Client: Which surface of the target does the binder cover?

Consultant: A mostly helical patch and its adjoining loops on a STAS/SEC14 domain-containing protein from Thermodesulfobacteriota. Every structure and binding effect discussed here is calculated, not measured.

Client: The target's sequence is: MGATVRQESSGILVVNISGGLLKEEMDGIQAAAMKRFGPQENARVLVVIESDFRGWVGDEAWNDMSFFIEHGDKIAKIAIVGDPKWETRMLMFAGAGFRRAPVKYFASGRLNEAYAWLG

The starting binder, a nanobody, is: EVQLVESGGGLVQPGGSLRLSCAASGRISSLSFMGWYRQAPGKGRELVAGIDLGVGSTGYADSVKGRFTISRDNAKNTLYLQMNSLRPEDTAVYYCAFVAYDLDGGSIEPYTYWGQGTLVTVSS

In silico complex, binder last:
Amino acid sequence: MGATVRQESSGILVVNISGGLLKEEMDGIQAAAMKRFGPQENARVLVVIESDFRGWVGDEAWNDMSFFIEHGDKIAKIAIVGDPKWETRMLMFAGAGFRRAPVKYFASGRLNEAYAWLG
Amino acid sequence: EVQLVESGGGLVQPGGSLRLSCAASGRISSLSFMGWYRQAPGKGRELVAGIDLGVGSTGYADSVKGRFTISRDNAKNTLYLQMNSLRPEDTAVYYCAFVAYDLDGGSIEPYTYWGQGTLVTVSS
């Protein structure tokens, strides 16, 4: 499986993404994350893009981007950590600037900064 | 420097239809997102429909899926929202938005342009 989600003791949800990302994997991550959301709009999310990530697979499945719009009100912040070459595409993919929650990208060596930004 | 002008709002009975338009002018990049947001009285602004200007992907909030359709006319830089089967809970000010992604010193700082809004009232 190229995508996983877990929750740290701090409450931060951590999503790891590797290899080729399938729409089904993203849908599964959303479903799993929703089970961990409380009733408040306070979820803090860390997305870690692993070094073997090679992009999105199955172009036609990604024509529908409703998954960004659904449930976006439960997220307070999203930090993304990964290779700088993915920054623009990952920011757009995560809804930076159009979703309510702030989204920020950090280069792979700046994990501690991402945690600090999340709070 | 993007300017957005919405039109098409008004008073409509439940079950009716309206078509909102958003004329965009200025520098429009394919590395961009456009969307329709709405804000009901006493509530926060919510994204109801969006389109990625690059690949053309579209998305909808569950509350409007199947009833609203977002589309654009590339030749005129105009975004549309076709709203069918309107309900009283769709009453809100509707805003067009354009999100640009600029590169700045090795980081990307998205920024959002907003229109003035157009009021939609669904009432018998």

How do they meet?

Consultant: Numbering each chain sequentially, without an antibody scheme, the binder's CDR2 follows target Trp62 to Ile69, while CDR1 and CDR3 cover the stretch from Glu87 to Phe98.

Client: What does G59N do?

Consultant: Gly59, in CDR2, grazes target Asp64, Met65, Ser66 and Ile69. The change brings a large predicted loss, with no reliable pose. The binder residues on either side hydrogen-bond to the target through their backbones, so there is probably little room for a side chain.

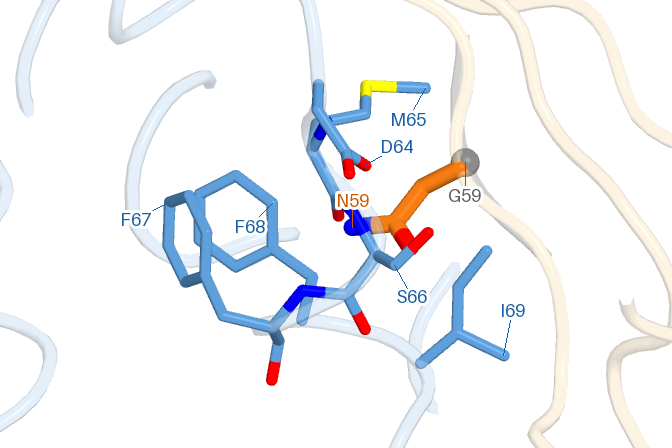
G59N overlaid on the earlier pose near target Asp64 to Ile69, with the old residue gray, the new one orange and the target blue. Here and below, any dashes link polar atoms that lie close in one sampled model; the text counts only contacts that most of the models share.

Client: And T112I?

Consultant: Thr112, in CDR3, hydrogen-bonds to the backbone of target Gly97. The variant ranks lower and cannot be placed with confidence. Isoleucine lacks the hydroxyl and is bulkier, and either could contribute.

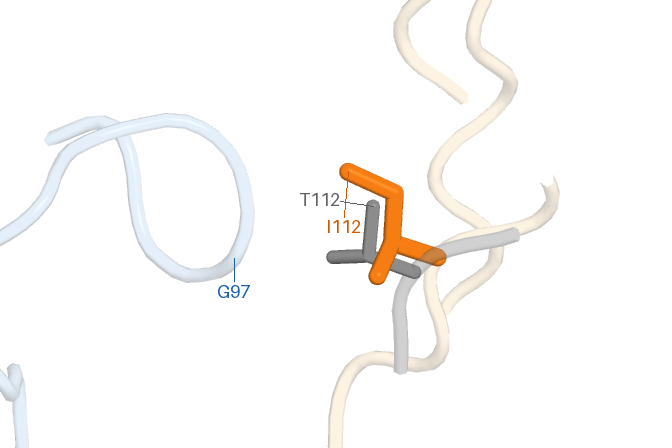
T112I beside target Gly97.

Client: What about G59Q/T112S?

Consultant: These replace the same glycine and Gly97's hydrogen-bond partner. The predicted effect is strongly negative, and the pose is uncertain. Serine keeps a hydroxyl, so I suspect crowding by glutamine, though the two are not separated.

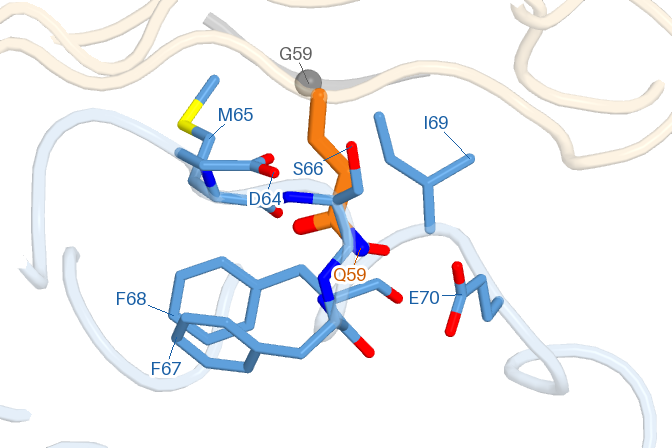
G59Q overlaid on the earlier pose near target Asp64 to Glu70.

Client: How does L103R/S107E fare?

Consultant: In CDR3, Leu103 only brushes target Thr88, and Ser107 target Glu87. The pair gives a predicted gain and becomes the working design. Arg103 forms a salt bridge with Glu87, while Glu107 sits loosely by target Lys104. Matching these charges plausibly helps, although neither change appears alone.

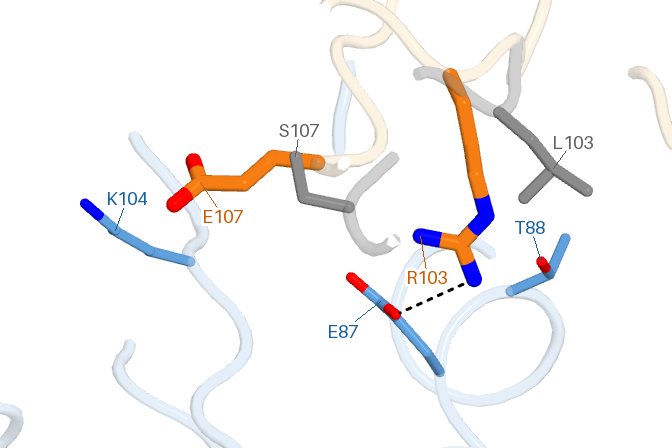
L103R and S107E with target Glu87, Thr88 and Lys104.

Client: What happens with D52S?

Consultant: Asp52, in CDR2, lightly contacts target Met65, Arg89 and Met92. The ranking is essentially unchanged, so aspartate stays. Serine rests against Met65, and binder Ser32 and Tyr101 add contacts around Met92. However, binder Leu31 leaves Thr88 and Thr112 loses its hydrogen bond, so the shifts may cancel.

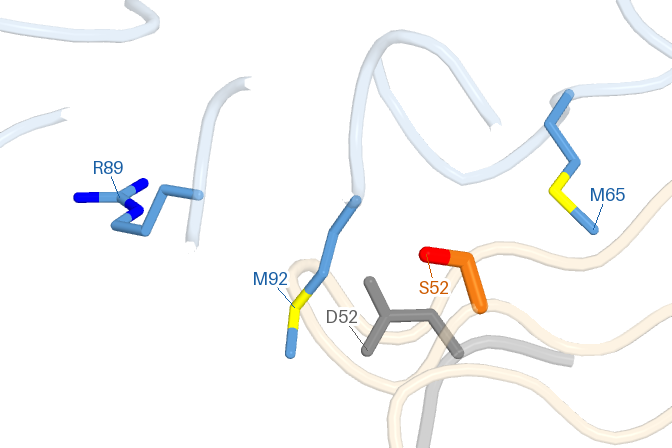
D52S among target Met65, Arg89 and Met92.

Client: And F33R?

Consultant: Phe33, in CDR1, lies against target Met65 and Phe98. The change is predicted to destabilize the complex. Arginine reaches Phe68, Met92 and Phe98 and hydrogen-bonds to Met92's backbone, but that probably fails to repay the cost of putting a charge among nonpolar side chains.

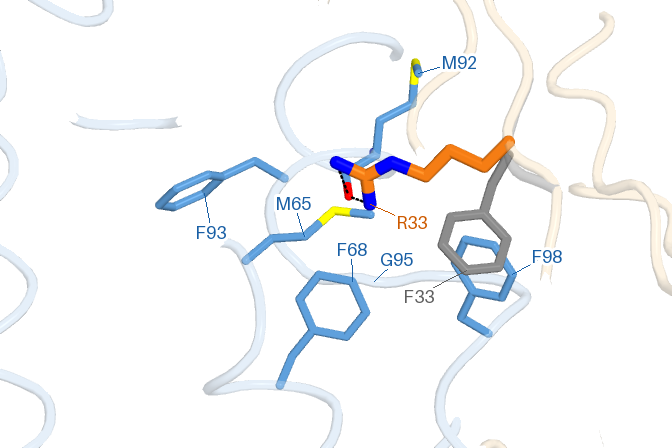
F33R with target Met65, Phe68, Met92 and Phe98.

Client: What of T58M/G59L/T112H?

Consultant: Thr58 pairs its backbone with target Asn63 and Met65, Gly59 skims that same stretch, and Thr112 bonds to Gly97. This variant ranks far lower and has no dependable pose. Leucine at 59 may again be too bulky, but any of the three could contribute.

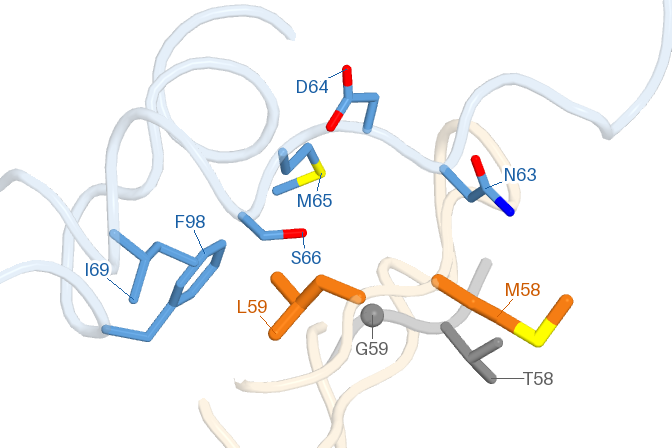
T58M and G59L near target Asn63 to Ser66, Ile69 and Phe98.

Client: How about S32D/G59A?

Consultant: Ser32, in CDR1, has slight contact with target Met92, and Gly59 lies along the stretch around Met65. The result is a large predicted loss, without a trustworthy pose. Even a methyl group may be too much at 59, though the new charge near Met92 is another suspect.

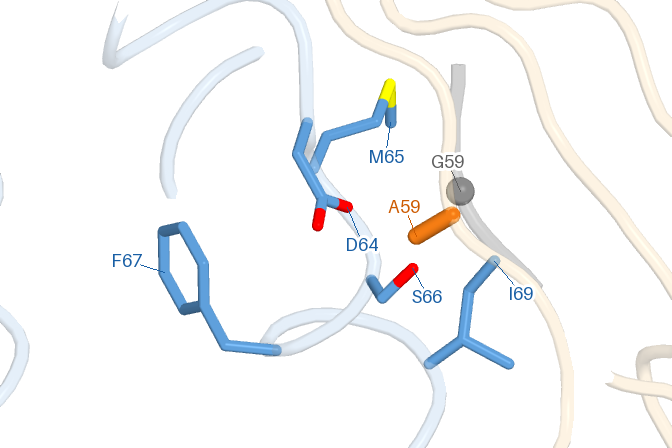
G59A overlaid on the earlier pose near target Asp64 to Phe67 and Ile69.

Client: What does V55I/I108K/E109V do?

Consultant: Val55, in CDR2, grazes target Arg89. In CDR3, Ile108 sits against target Glu87, Thr88 and Leu91, and Glu109 has no lasting contact. The predicted effect is positive, and all three enter the working design. Lys108 keeps those neighbours and hydrogen-bonds to Thr88, while Ile55 and Val109 remain peripheral. Binder Leu31, Tyr101 and Glu107 also settle against Arg89, Thr88 and Lys104, respectively. Lysine's long nonpolar stem and charged tip seem suited to this spot, but the credit belongs to the set.

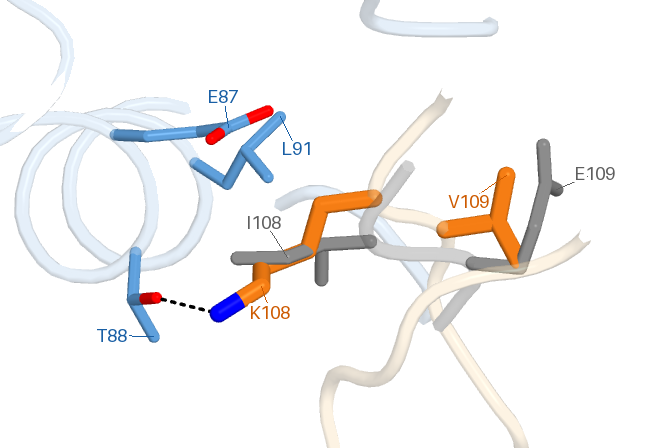
I108K and E109V with target Glu87, Thr88 and Leu91.

Client: And G50L?

Consultant: Gly50, in CDR2, scarcely reaches target Met65 and Ile69. The change is predicted to stabilize the complex and joins the working design. Leucine nestles among Met65, Phe68, Ile69 and Phe98, probably filling a hydrophobic gap, and binder Leu47 and Val99 lean on Phe98 too. The hydrogen bonds from binder Tyr37 and Thr112 disappear, so neither looks essential.

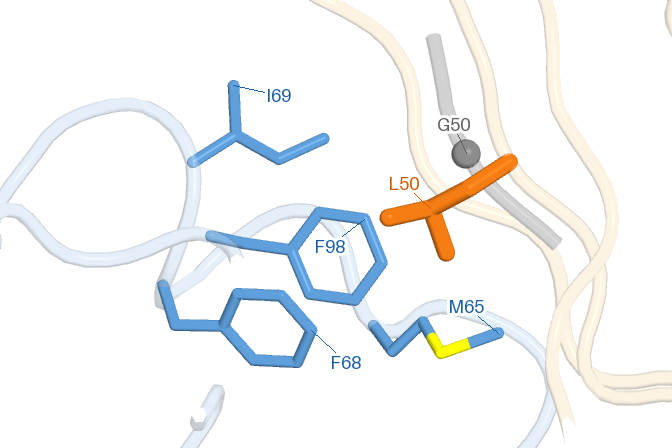
G50L among target Met65, Phe68, Ile69 and Phe98.

Client: What about L50I/D52V?

Consultant: Leu50 occupies that hydrophobic cluster, and Asp52 now touches target Met65 and forms a salt bridge with Arg89. The variant ranks much lower. Ile50 retains only Phe98, Val52 cannot make the bridge, and binder Phe33 loses Met65. Branching close to the backbone may fit poorly here, though the blame cannot be divided.

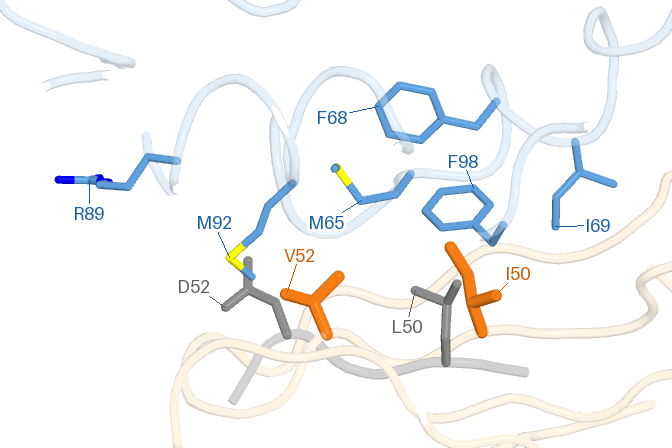
L50I and D52V with target Met65, Phe68, Ile69, Arg89, Met92 and Phe98.

Client: How does L31D/S32A compare?

Consultant: Leu31, in CDR1, covers target Thr88, Arg89 and Met92, while Ser32 just brushes Met92. The predicted effect is about neutral, so neither is kept. Asp31 holds on to Thr88 and forms a salt bridge with Arg89, perhaps offsetting the lost Met92 contact. Ala32 remains marginal.

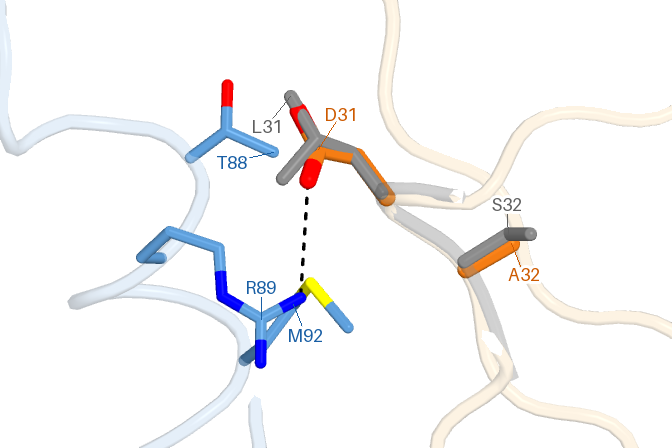
L31D and S32A beside target Thr88, Arg89 and Met92.

Client: And F33G/S57N/Y101H?

Consultant: Phe33 now contacts target Met65, Phe68, Met92 and Phe98. Ser57, in CDR2, bonds to target Trp62's backbone and touches Asn63 and Met65. Tyr101, in CDR3, spans Thr88, Leu91, Met92 and Ala96, bonding to Ala96's backbone. Together the changes bring a steep predicted loss. Asn57 preserves serine's contacts, but Gly33 hardly reaches Phe98 and His101 keeps only Ala96. Losing both large rings probably leaves the hydrophobic surface poorly covered.

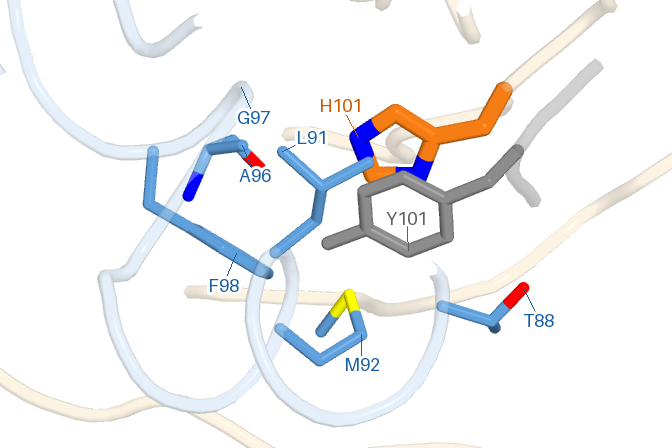
Y101H with target Thr88, Leu91, Met92 and Ala96 to Phe98.

Client: What happens with F33Y/L50Q/P110L?

Consultant: Phe33 and Leu50 share target Met65, Phe68 and Phe98, and Pro110, in CDR3, rests on target Ala96 and Gly97. The predicted effect is strongly negative. The binder shifts: Tyr33 lies against Leu91, Met92 and Phe98 and bonds to Ala96's backbone, Gln50 moves to Met92, and Leu110 keeps only Ala96. Binder Ser57 loses its bond to Trp62. Polar groups in the hydrophobic core may be responsible, though removing proline could also loosen CDR3.

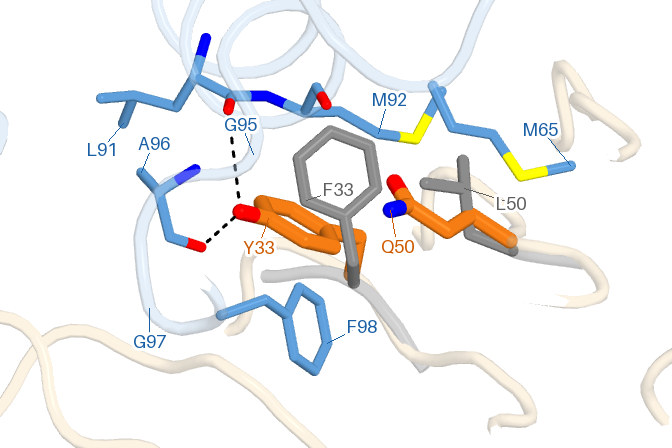
F33Y and L50Q, with the old binder overlaid on the new pose, near target Met65, Leu91, Met92 and Phe98.

Client: And S32D/T58G?

Consultant: Ser32 grazes target Met92, and Thr58 makes backbone hydrogen bonds with target Asn63 and Met65. The variant ranks far lower, and its placement is unresolved. Glycine could make that paired segment too flexible, or aspartate could be unwelcome near Met92; neither appears alone.

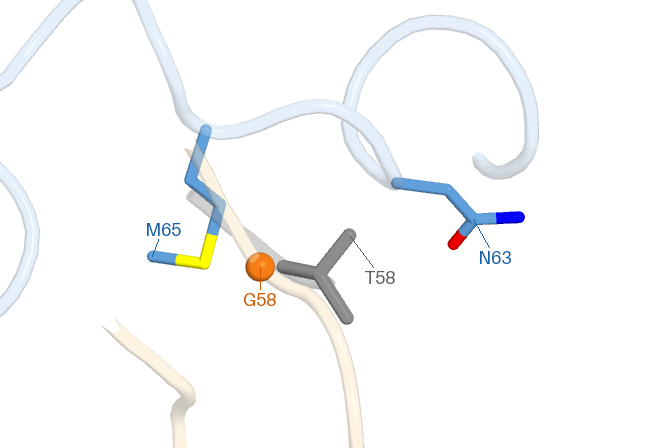
T58G beside target Asn63 and Met65.

Client: Which design comes out best overall?

Consultant: The one carrying G50L/V55I/L103R/S107E/I108K/E109V. It ranks far higher than the start, with moderate confidence in its predicted interface.

Its sequence is: EVQLVESGGGLVQPGGSLRLSCAASGRISSLSFMGWYRQAPGKGRELVALIDLGIGSTGYADSVKGRFTISRDNAKNTLYLQMNSLRPEDTAVYYCAFVAYDRDGGEKVPYTYWGQGTLVTVSS

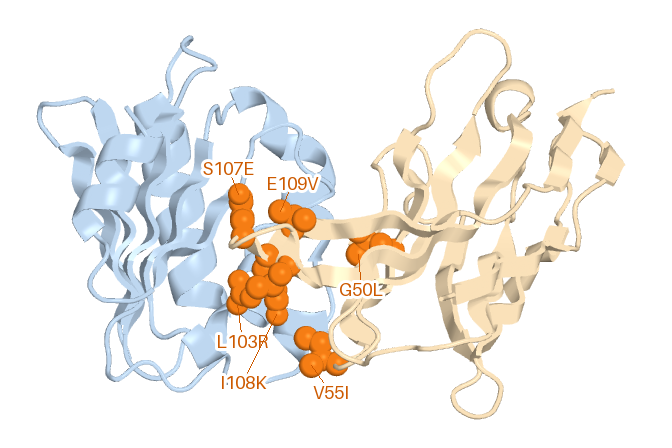
The whole final complex, with the target pale blue, the binder pale orange and side chains that differ from the start as orange spheres.

Client: So what does this target want from a binder?

Consultant: The predictions favor a nonpolar core, with binder Phe33 and Leu50 against target Met65, Phe68 and Phe98, and Tyr101 across Leu91, Met92 and Ala96. They favor keeping binder residues 57 to 60 close along the target, with threonine at 58 and glycine at 59. At the rim, they favor long, positive side chains at binder 103 and 108 near target Glu87, and glutamate at 107 near Lys104, though these gains come in combinations. Binder positions 31 and 52 show some tolerance.

They argue against a side chain at 59, arginine at 33 and isoleucine at 112. With less certainty, they also disfavor aspartate at 32, shrinking the rings at 33 and 101, and replacing Leu50 with a polar or differently branched residue.